# Editing a minibinder against a RelE/ParE family toxin

Target, a type II toxin-antitoxin system RelE/ParE family toxin from Phyllobacteriaceae: MKTSLSPAALADLAEILKLLATESPSAARGFRERFRNVRTLLANYPAVGRQTDDPSLRCVNPGRYPYLVFFEVVGTQVVIMRIMHGARDPRSMPATPS

Starting minibinder, 78 residues: MKLTKKEKDKIEDKLEDYIFEILEQEAIIESLYKKLQKAYKTDNDPKERKQLEKELKEQEDLRAKTIFKYYKLMKKLQ

Backbone model:
């Protein structure tokens, strides 16, 4: 399947990369590389995540603690909706009420 | 010689990889810029400021190269 990022997910990715670059350039690079692997996983195995309370939204934890990837299957495409750093997200859903 | 769907999808995947690379490079540039601002405010060691400026220039050059690769590959879809 083809994968893509929503505008919100792209902003999440940019923010996570900024936080990690403060620690070191290698931390930011490592995350970008791991994220590329997540895209490949979802393209090949879109059923791998768990369904959230939103029936259209699935979530995967790619086995390393620092992040959760929320996605939808739209037709024949996987759309990554949000990316949340696990240490900073107390289990909220991407659609946060105000 | 028109691109197949499989060839277009592969090119688009690579383009997205370049976008992620650019985002990483921008994040590092921003971090280096903030460190430079702090170094100027605290009247820090001139050698440290020069090293940070060198690292910033290197990252800006990498970003420029990645942007060029992105647009060069993008032209294959047109």
């Amino acid at each position: 399947m083809k994968t893509s990022l929503s505008p919100a997910a792209l902003a999440d990715l940019a923010e996570i990369l900024k936080l990690l670059a403060t620690e070191s350039p290698s931390a930011a690079r490592g995350f970008r590389e791991r994220f590329r692997n997540v895209r490949t996983l979802l393209a090949n195995y879109p059923a791998v995540g768990r369904q959230t309370d939103d029936p259209s939204l699935r979530c995967v934890n790619p086995g390393r603690y620092p992040y959760l990837v929320f996605f939808e299957v739209v037709g024949t495409q996987v759309v990554i909706m949000r990316i949340m750093h696990g240490a900073r997200d107390p289990r909220s859903m991407p659609a946060t009420p105000s | 010689m028109k691109l197949t769907k499989k060839e277009k999808d592969k090119i688009e995947d690579k383009l997205e990889d370049y976008i992620f690379e650019i985002l990483e490079q921008e994040a590092i540039i921003e971090s280096l810029y903030k460190k430079l601002q702090k170094a100027y405010k605290t009247d820090n060691d001139p050698k440290e400021r020069k090293q940070l400026e060198k690292e910033l220039k290197e990252q800006e050059d990498l970003r420029a190269k990645t942007i060029f690769k992105y647009y060069k590959l993008m032209k294959k879809l047109q």

The site lay mainly on the target's helices, with an adjoining strand. It combined hydrophobic residues (Leu5, Leu10, Leu13, Leu17, Phe35) with basic ones (Lys2, Lys18, Arg29, Arg32, Arg36, Arg39), and the binder met it with its first helix. All structures and binding effects described here were computed, not measured. Each variant was compared with the parent sequence, meaning the best design up to that point.

## Glu21→Asp and Gln59→Asn

With Glu21→Asp and Gln59→Asn together, computed binding went up sharply. Binder Glu21 had rested against target Arg32, whereas the shorter Asp formed salt bridges with Arg32 and Arg36. Binder Asp17 also engaged Arg32 and Phe20 reached target Leu10, although Glu24 lost its salt bridges to Arg29 and Arg32.

Position 59, in the binder's second helix, made no lasting target contact in either form. Better charge pairing at 21 is therefore the likelier cause, but the edits were not separated. Both entered the parent sequence.

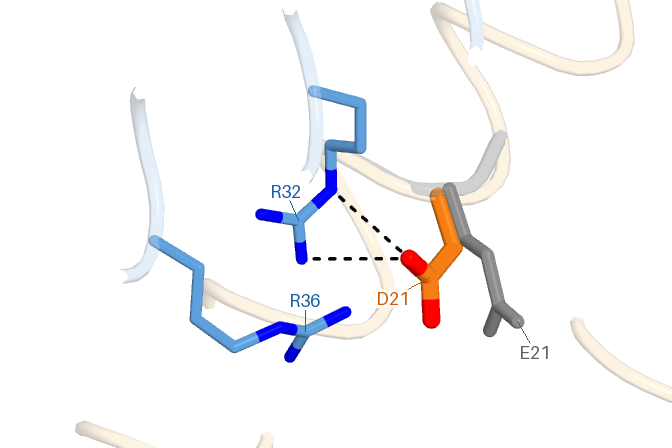
Glu21→Asp beside target Arg32 and Arg36, with the old side chain gray, the new one orange and target residues blue. The close-ups each come from a single predicted structure, whose polar contacts are dashed; only those that persist from model to model count as bonds in the text.

## Glu16→Asn and Phe20→Ile

Combining Glu16→Asn with Phe20→Ile made the modelled interaction much weaker. Binder position 16 traded its salt bridge with target Arg39 for a hydrogen bond to the Thr3 backbone. Ile20 kept the phenylalanine's contacts with target Leu13, Arg32, Phe35 and Arg39 but no longer reached Leu5 or Leu10. Either the lost charge or the reduced packing could have contributed, and neither edit was kept.

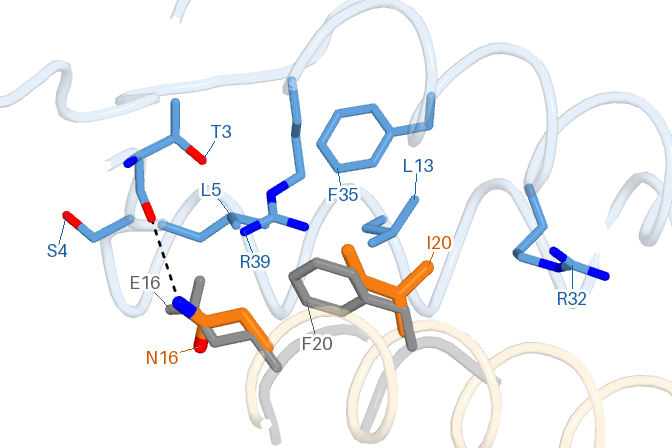
Glu16→Asn and Phe20→Ile, with target Thr3, Ser4, Leu5, Leu13, Arg32, Phe35 and Arg39.

## Glu16→Thr

Glu16→Thr alone greatly reduced predicted binding. The variant could not be placed reliably on the target, so its contacts were unknown. Threonine is short, neutral and less suited to a helix, and could not have reproduced the glutamate's salt bridge to target Arg39. The parent sequence kept Glu16.

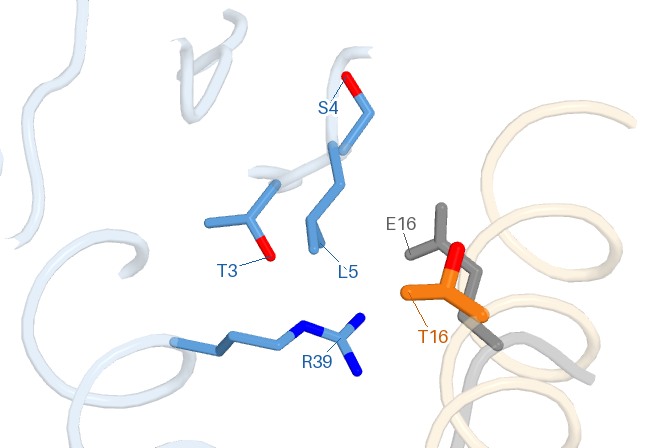
Glu16→Thr, with target Thr3, Ser4, Leu5 and Arg39.

## Phe20→Tyr

Predicted binding was essentially unchanged by Phe20→Tyr. Both binder rings lay against target Leu5, Leu10, Leu13, Arg32, Phe35 and Arg39. The added hydroxyl was apparently accommodated without benefit, and Phe20 stayed.

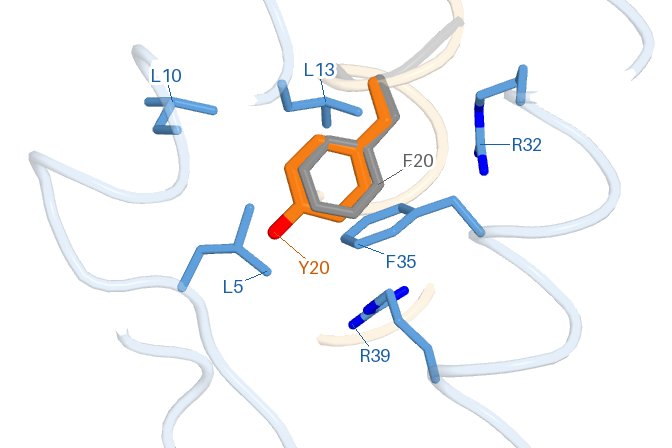
Phe20→Tyr among target Leu5, Leu10, Leu13, Arg32, Phe35 and Arg39.

## Glu12→Asp and Phe20→Val

The pair Glu12→Asp and Phe20→Val left computed binding about level. Binder Asp12 preserved the salt bridge to target Lys2. Val20 touched Leu13, Arg32 and Phe35 but gave up Leu5, Leu10 and Arg39. Meanwhile binder Asp9 met target Lys2, and Glu16 gained contact with Ser4 and a hydrogen bond to the Leu5 backbone, perhaps compensating.

The variant was not adopted, but it showed that a ring at 20 was dispensable in this setting. That pointed to Glu16→Asn as the likelier liability in the earlier Ile20 variant.

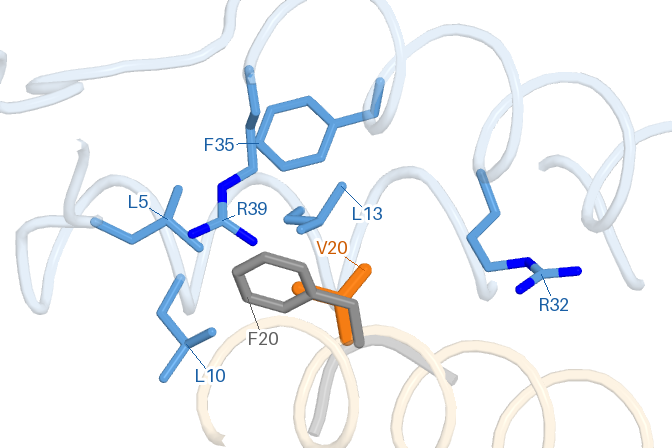
Phe20→Val among target Leu5, Leu10, Leu13, Arg32, Phe35 and Arg39.

## Glu16→Ala

Glu16→Ala was predicted to weaken binding severely, and gave no dependable model of the complex. Because alanine favors helices, the missing reach and charge toward target Arg39 offered a better explanation than a disturbed binder helix. The edit was discarded.

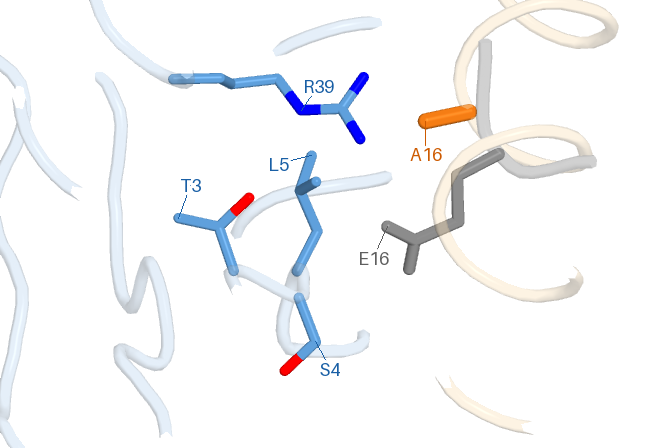
Glu16→Ala, with target Thr3, Ser4, Leu5 and Arg39.

## Glu16→Asp and Ile28→Leu

Computed binding went down steeply with Glu16→Asp and Ile28→Leu, and the binder's placement became uncertain. Aspartate retained the charge but, being a methylene shorter, may have fallen short of target Arg39. Leucine also altered the branching at binder position 28, which had touched target Pro25 in the starting design. The effects could not be separated, and both edits were dropped.

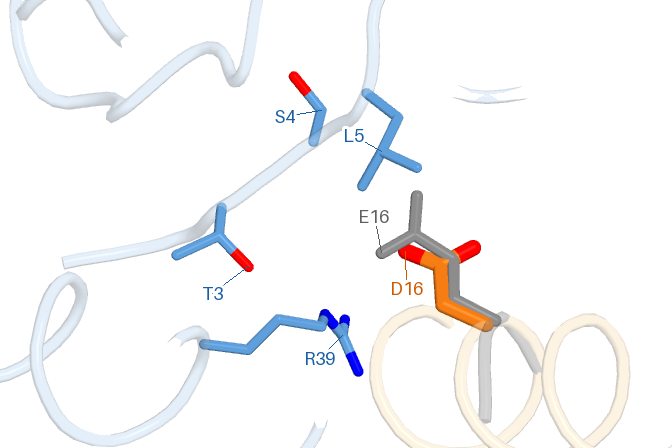
Glu16→Asp, with the variant laid onto the earlier design's pose, near target Thr3, Ser4, Leu5 and Arg39.

## Ala27→Ile and Ile28→Pro

Ala27→Ile with Ile28→Pro was expected to hurt considerably, and no trustworthy binding arrangement emerged. Binder Ala27 had sat against target Leu17 and Lys18, where isoleucine may have been too bulky. Proline lacks a backbone amide hydrogen and could have kinked the binder's contact helix. Either might have sufficed, and the parent sequence stood.

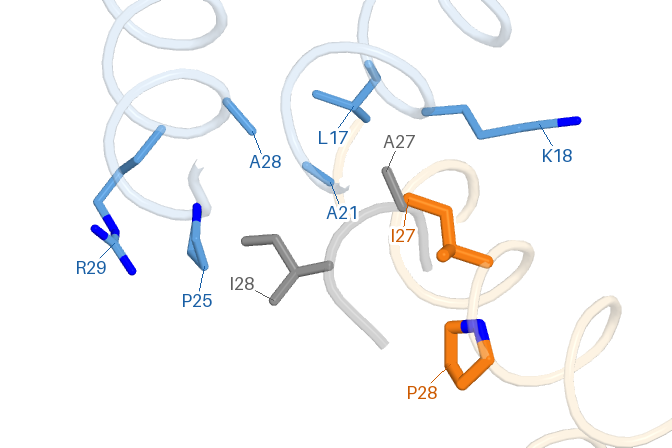
Ala27→Ile and Ile28→Pro, with target Leu17, Lys18, Ala21, Pro25, Ala28 and Arg29.

## Glu30→Leu

Glu30→Leu made no appreciable difference to the modelled interaction. In the parent sequence, binder Glu30 only grazed target Lys18, and leucine found no lasting partner. The position appeared peripheral, and the edit was not retained.

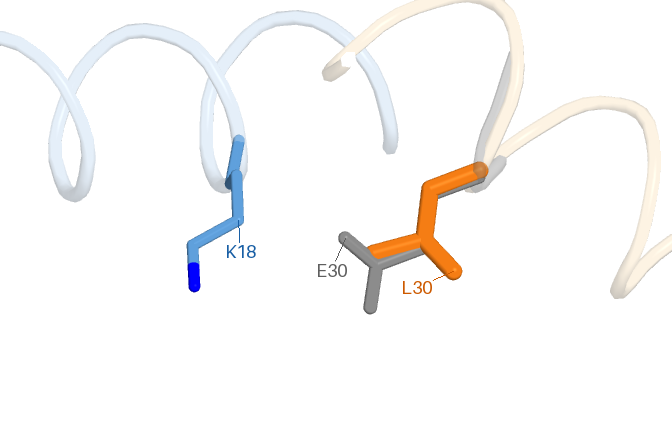
Glu30→Leu near target Lys18.

## Asp17→Glu

Predicted binding was improved by Asp17→Glu. Both binder residues formed salt bridges with target Arg32, Arg36 and Arg39, plus a hydrogen bond to Arg32 involving the backbone. Glutamate additionally lay against Arg36. Its extra methylene plausibly added packing without sacrificing charge pairing, and glutamate also suits helices better than aspartate. This variant became the parent sequence.

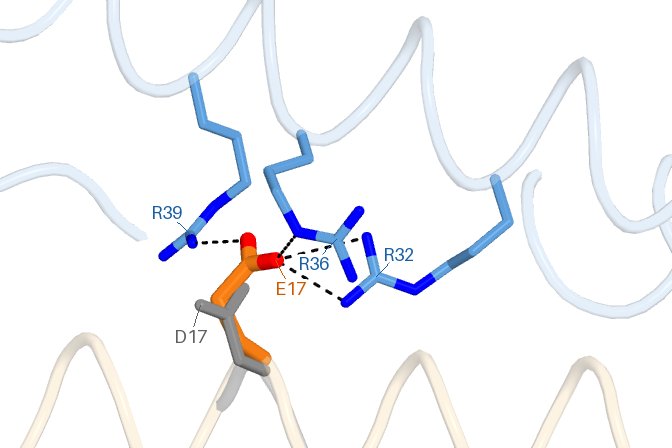
Asp17→Glu among target Arg32, Arg36 and Arg39.

## Ala27→Asp

After Ala27→Asp, the modelled interaction became far weaker, with no well-defined placement. The binder's methyl group had fitted against target Leu17 and Lys18. Despite the nearby lysine, a larger, charged group was probably costly to bury beside leucine. Ala27 was retained.

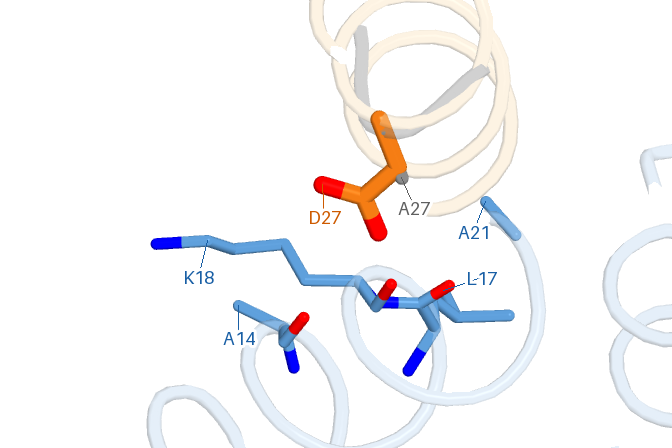
Ala27→Asp, with the variant laid onto the earlier design's pose, near target Ala14, Leu17, Lys18 and Ala21.

## Asp9→Asn and Asp21→Asn

Asp9→Asn and Asp21→Asn were together predicted to weaken binding greatly, leaving the complex too uncertain to assign contacts. Binder Asp9 had touched target Lys2, while Asp21 had bridged Arg32 and Arg36. The amides preserved size but removed charge, suggesting that charge mattered at one or both positions. Neither was carried forward.

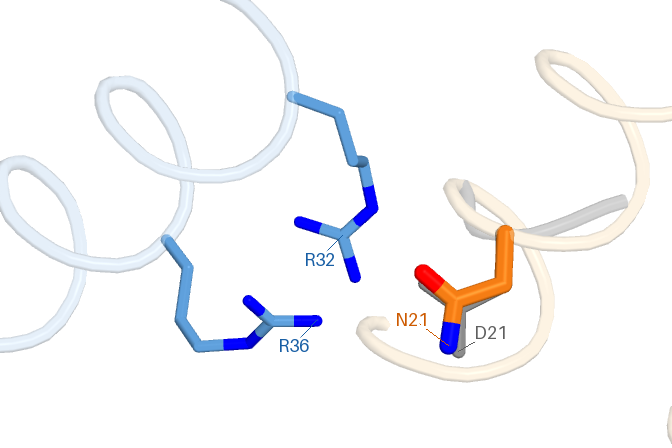
Asp21→Asn, with the variant laid onto the earlier design's pose, beside target Arg32 and Arg36.

## Glu12→Asp

On its own, Glu12→Asp left predicted binding effectively unchanged. Either binder acid formed the salt bridge to target Lys2, whose flexible side chain presumably absorbed the difference in length. Glu12 remained.

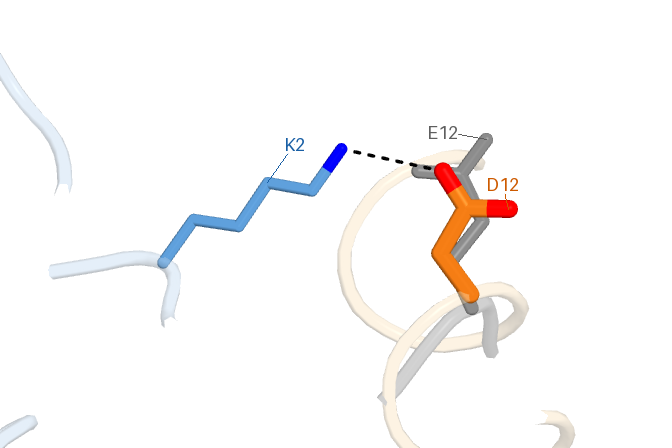
Glu12→Asp beside target Lys2.

## Glu16→Leu

With Glu16→Leu, computed binding went down markedly, and the binder had no reliable position. Leucine offered bulk and good helix propensity, but no charge for target Arg39. Like the threonine and alanine variants, this implicated the glutamate's carboxylate. The edit was rejected.

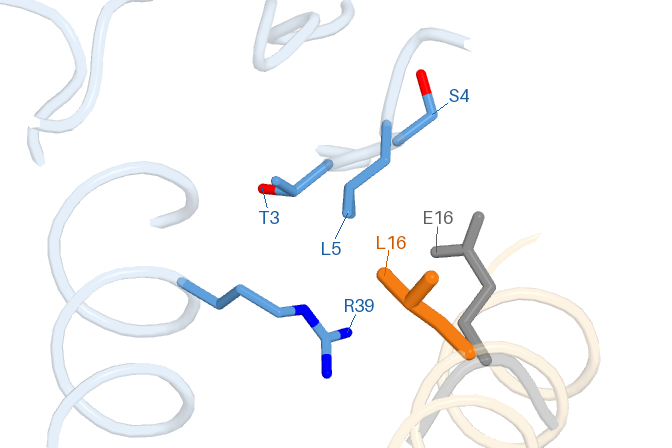
Glu16→Leu, with target Thr3, Ser4, Leu5 and Arg39.

## Glu30→Ile

The modelled interaction was about as strong after Glu30→Ile as before. Like the glutamate, binder Ile30 merely brushed target Lys18, again consistent with a peripheral position. The parent sequence was left as it was.

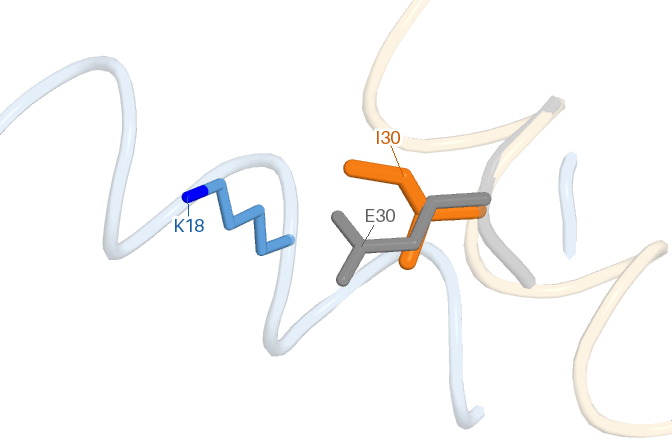
Glu30→Ile near target Lys18.

## Asp21→Gly

Asp21→Gly was expected to hurt badly, and yielded no credible model of the complex. It removed the binder carboxylate that paired with target Arg32 and Arg36. Glycine may also have loosened the helix, although lost charge would fit the earlier Asn21 variant as well. Asp21 was kept.

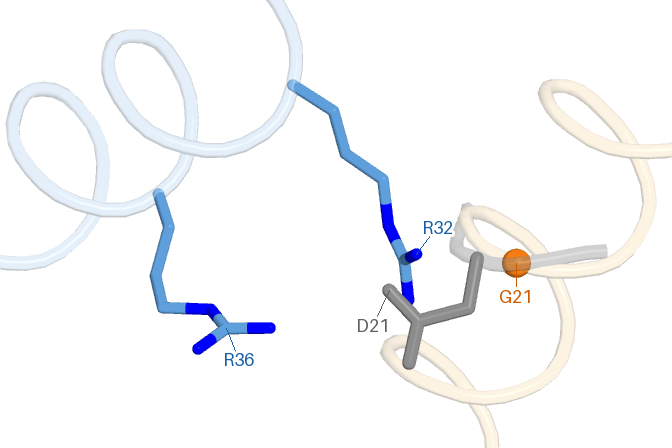
Asp21→Gly beside target Arg32 and Arg36.

## The design with Asp17→Glu, Glu21→Asp and Gln59→Asn

The best design overall carried these three edits. Its predicted binding was greatly improved over the start, and its interface was modelled with confidence.

Final sequence: MKLTKKEKDKIEDKLEEYIFDILEQEAIIESLYKKLQKAYKTDNDPKERKQLEKELKENEDLRAKTIFKYYKLMKKLQ

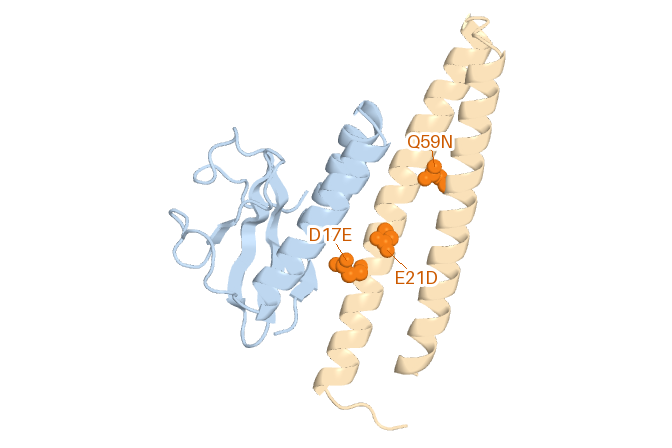
The final complex, with the target pale blue, the binder pale orange and side chains that differ from the start as orange spheres.

## What the target wanted from a binder

Above all, the predictions favored acidic side chains along one face of the binder helix, facing target Arg32, Arg36 and Arg39. Length appeared to matter alongside charge: Glu was preferred at 17, Asp at 21 (introduced alongside Gln59→Asn), and every variant that replaced Glu16 had much weaker computed binding. Binder Asp13 also paired with Arg39 but was never varied.

Position 20 covered the hydrophobic patch around target Leu13 and Phe35, accepting Phe, Tyr or, in one combination, Val. Small, nonpolar Ala was favored at 27, against Leu17 and Lys18. Ile28 was best left alone, though it was only changed in pairs. Position 12 took either acid, and position 30 tolerated Leu or Ile without gain.

The predictions argued against removing the charge at 16 or 21 and against placing Asp at 27. Less directly, they also disfavored bulk at 27 and proline within the contact helix.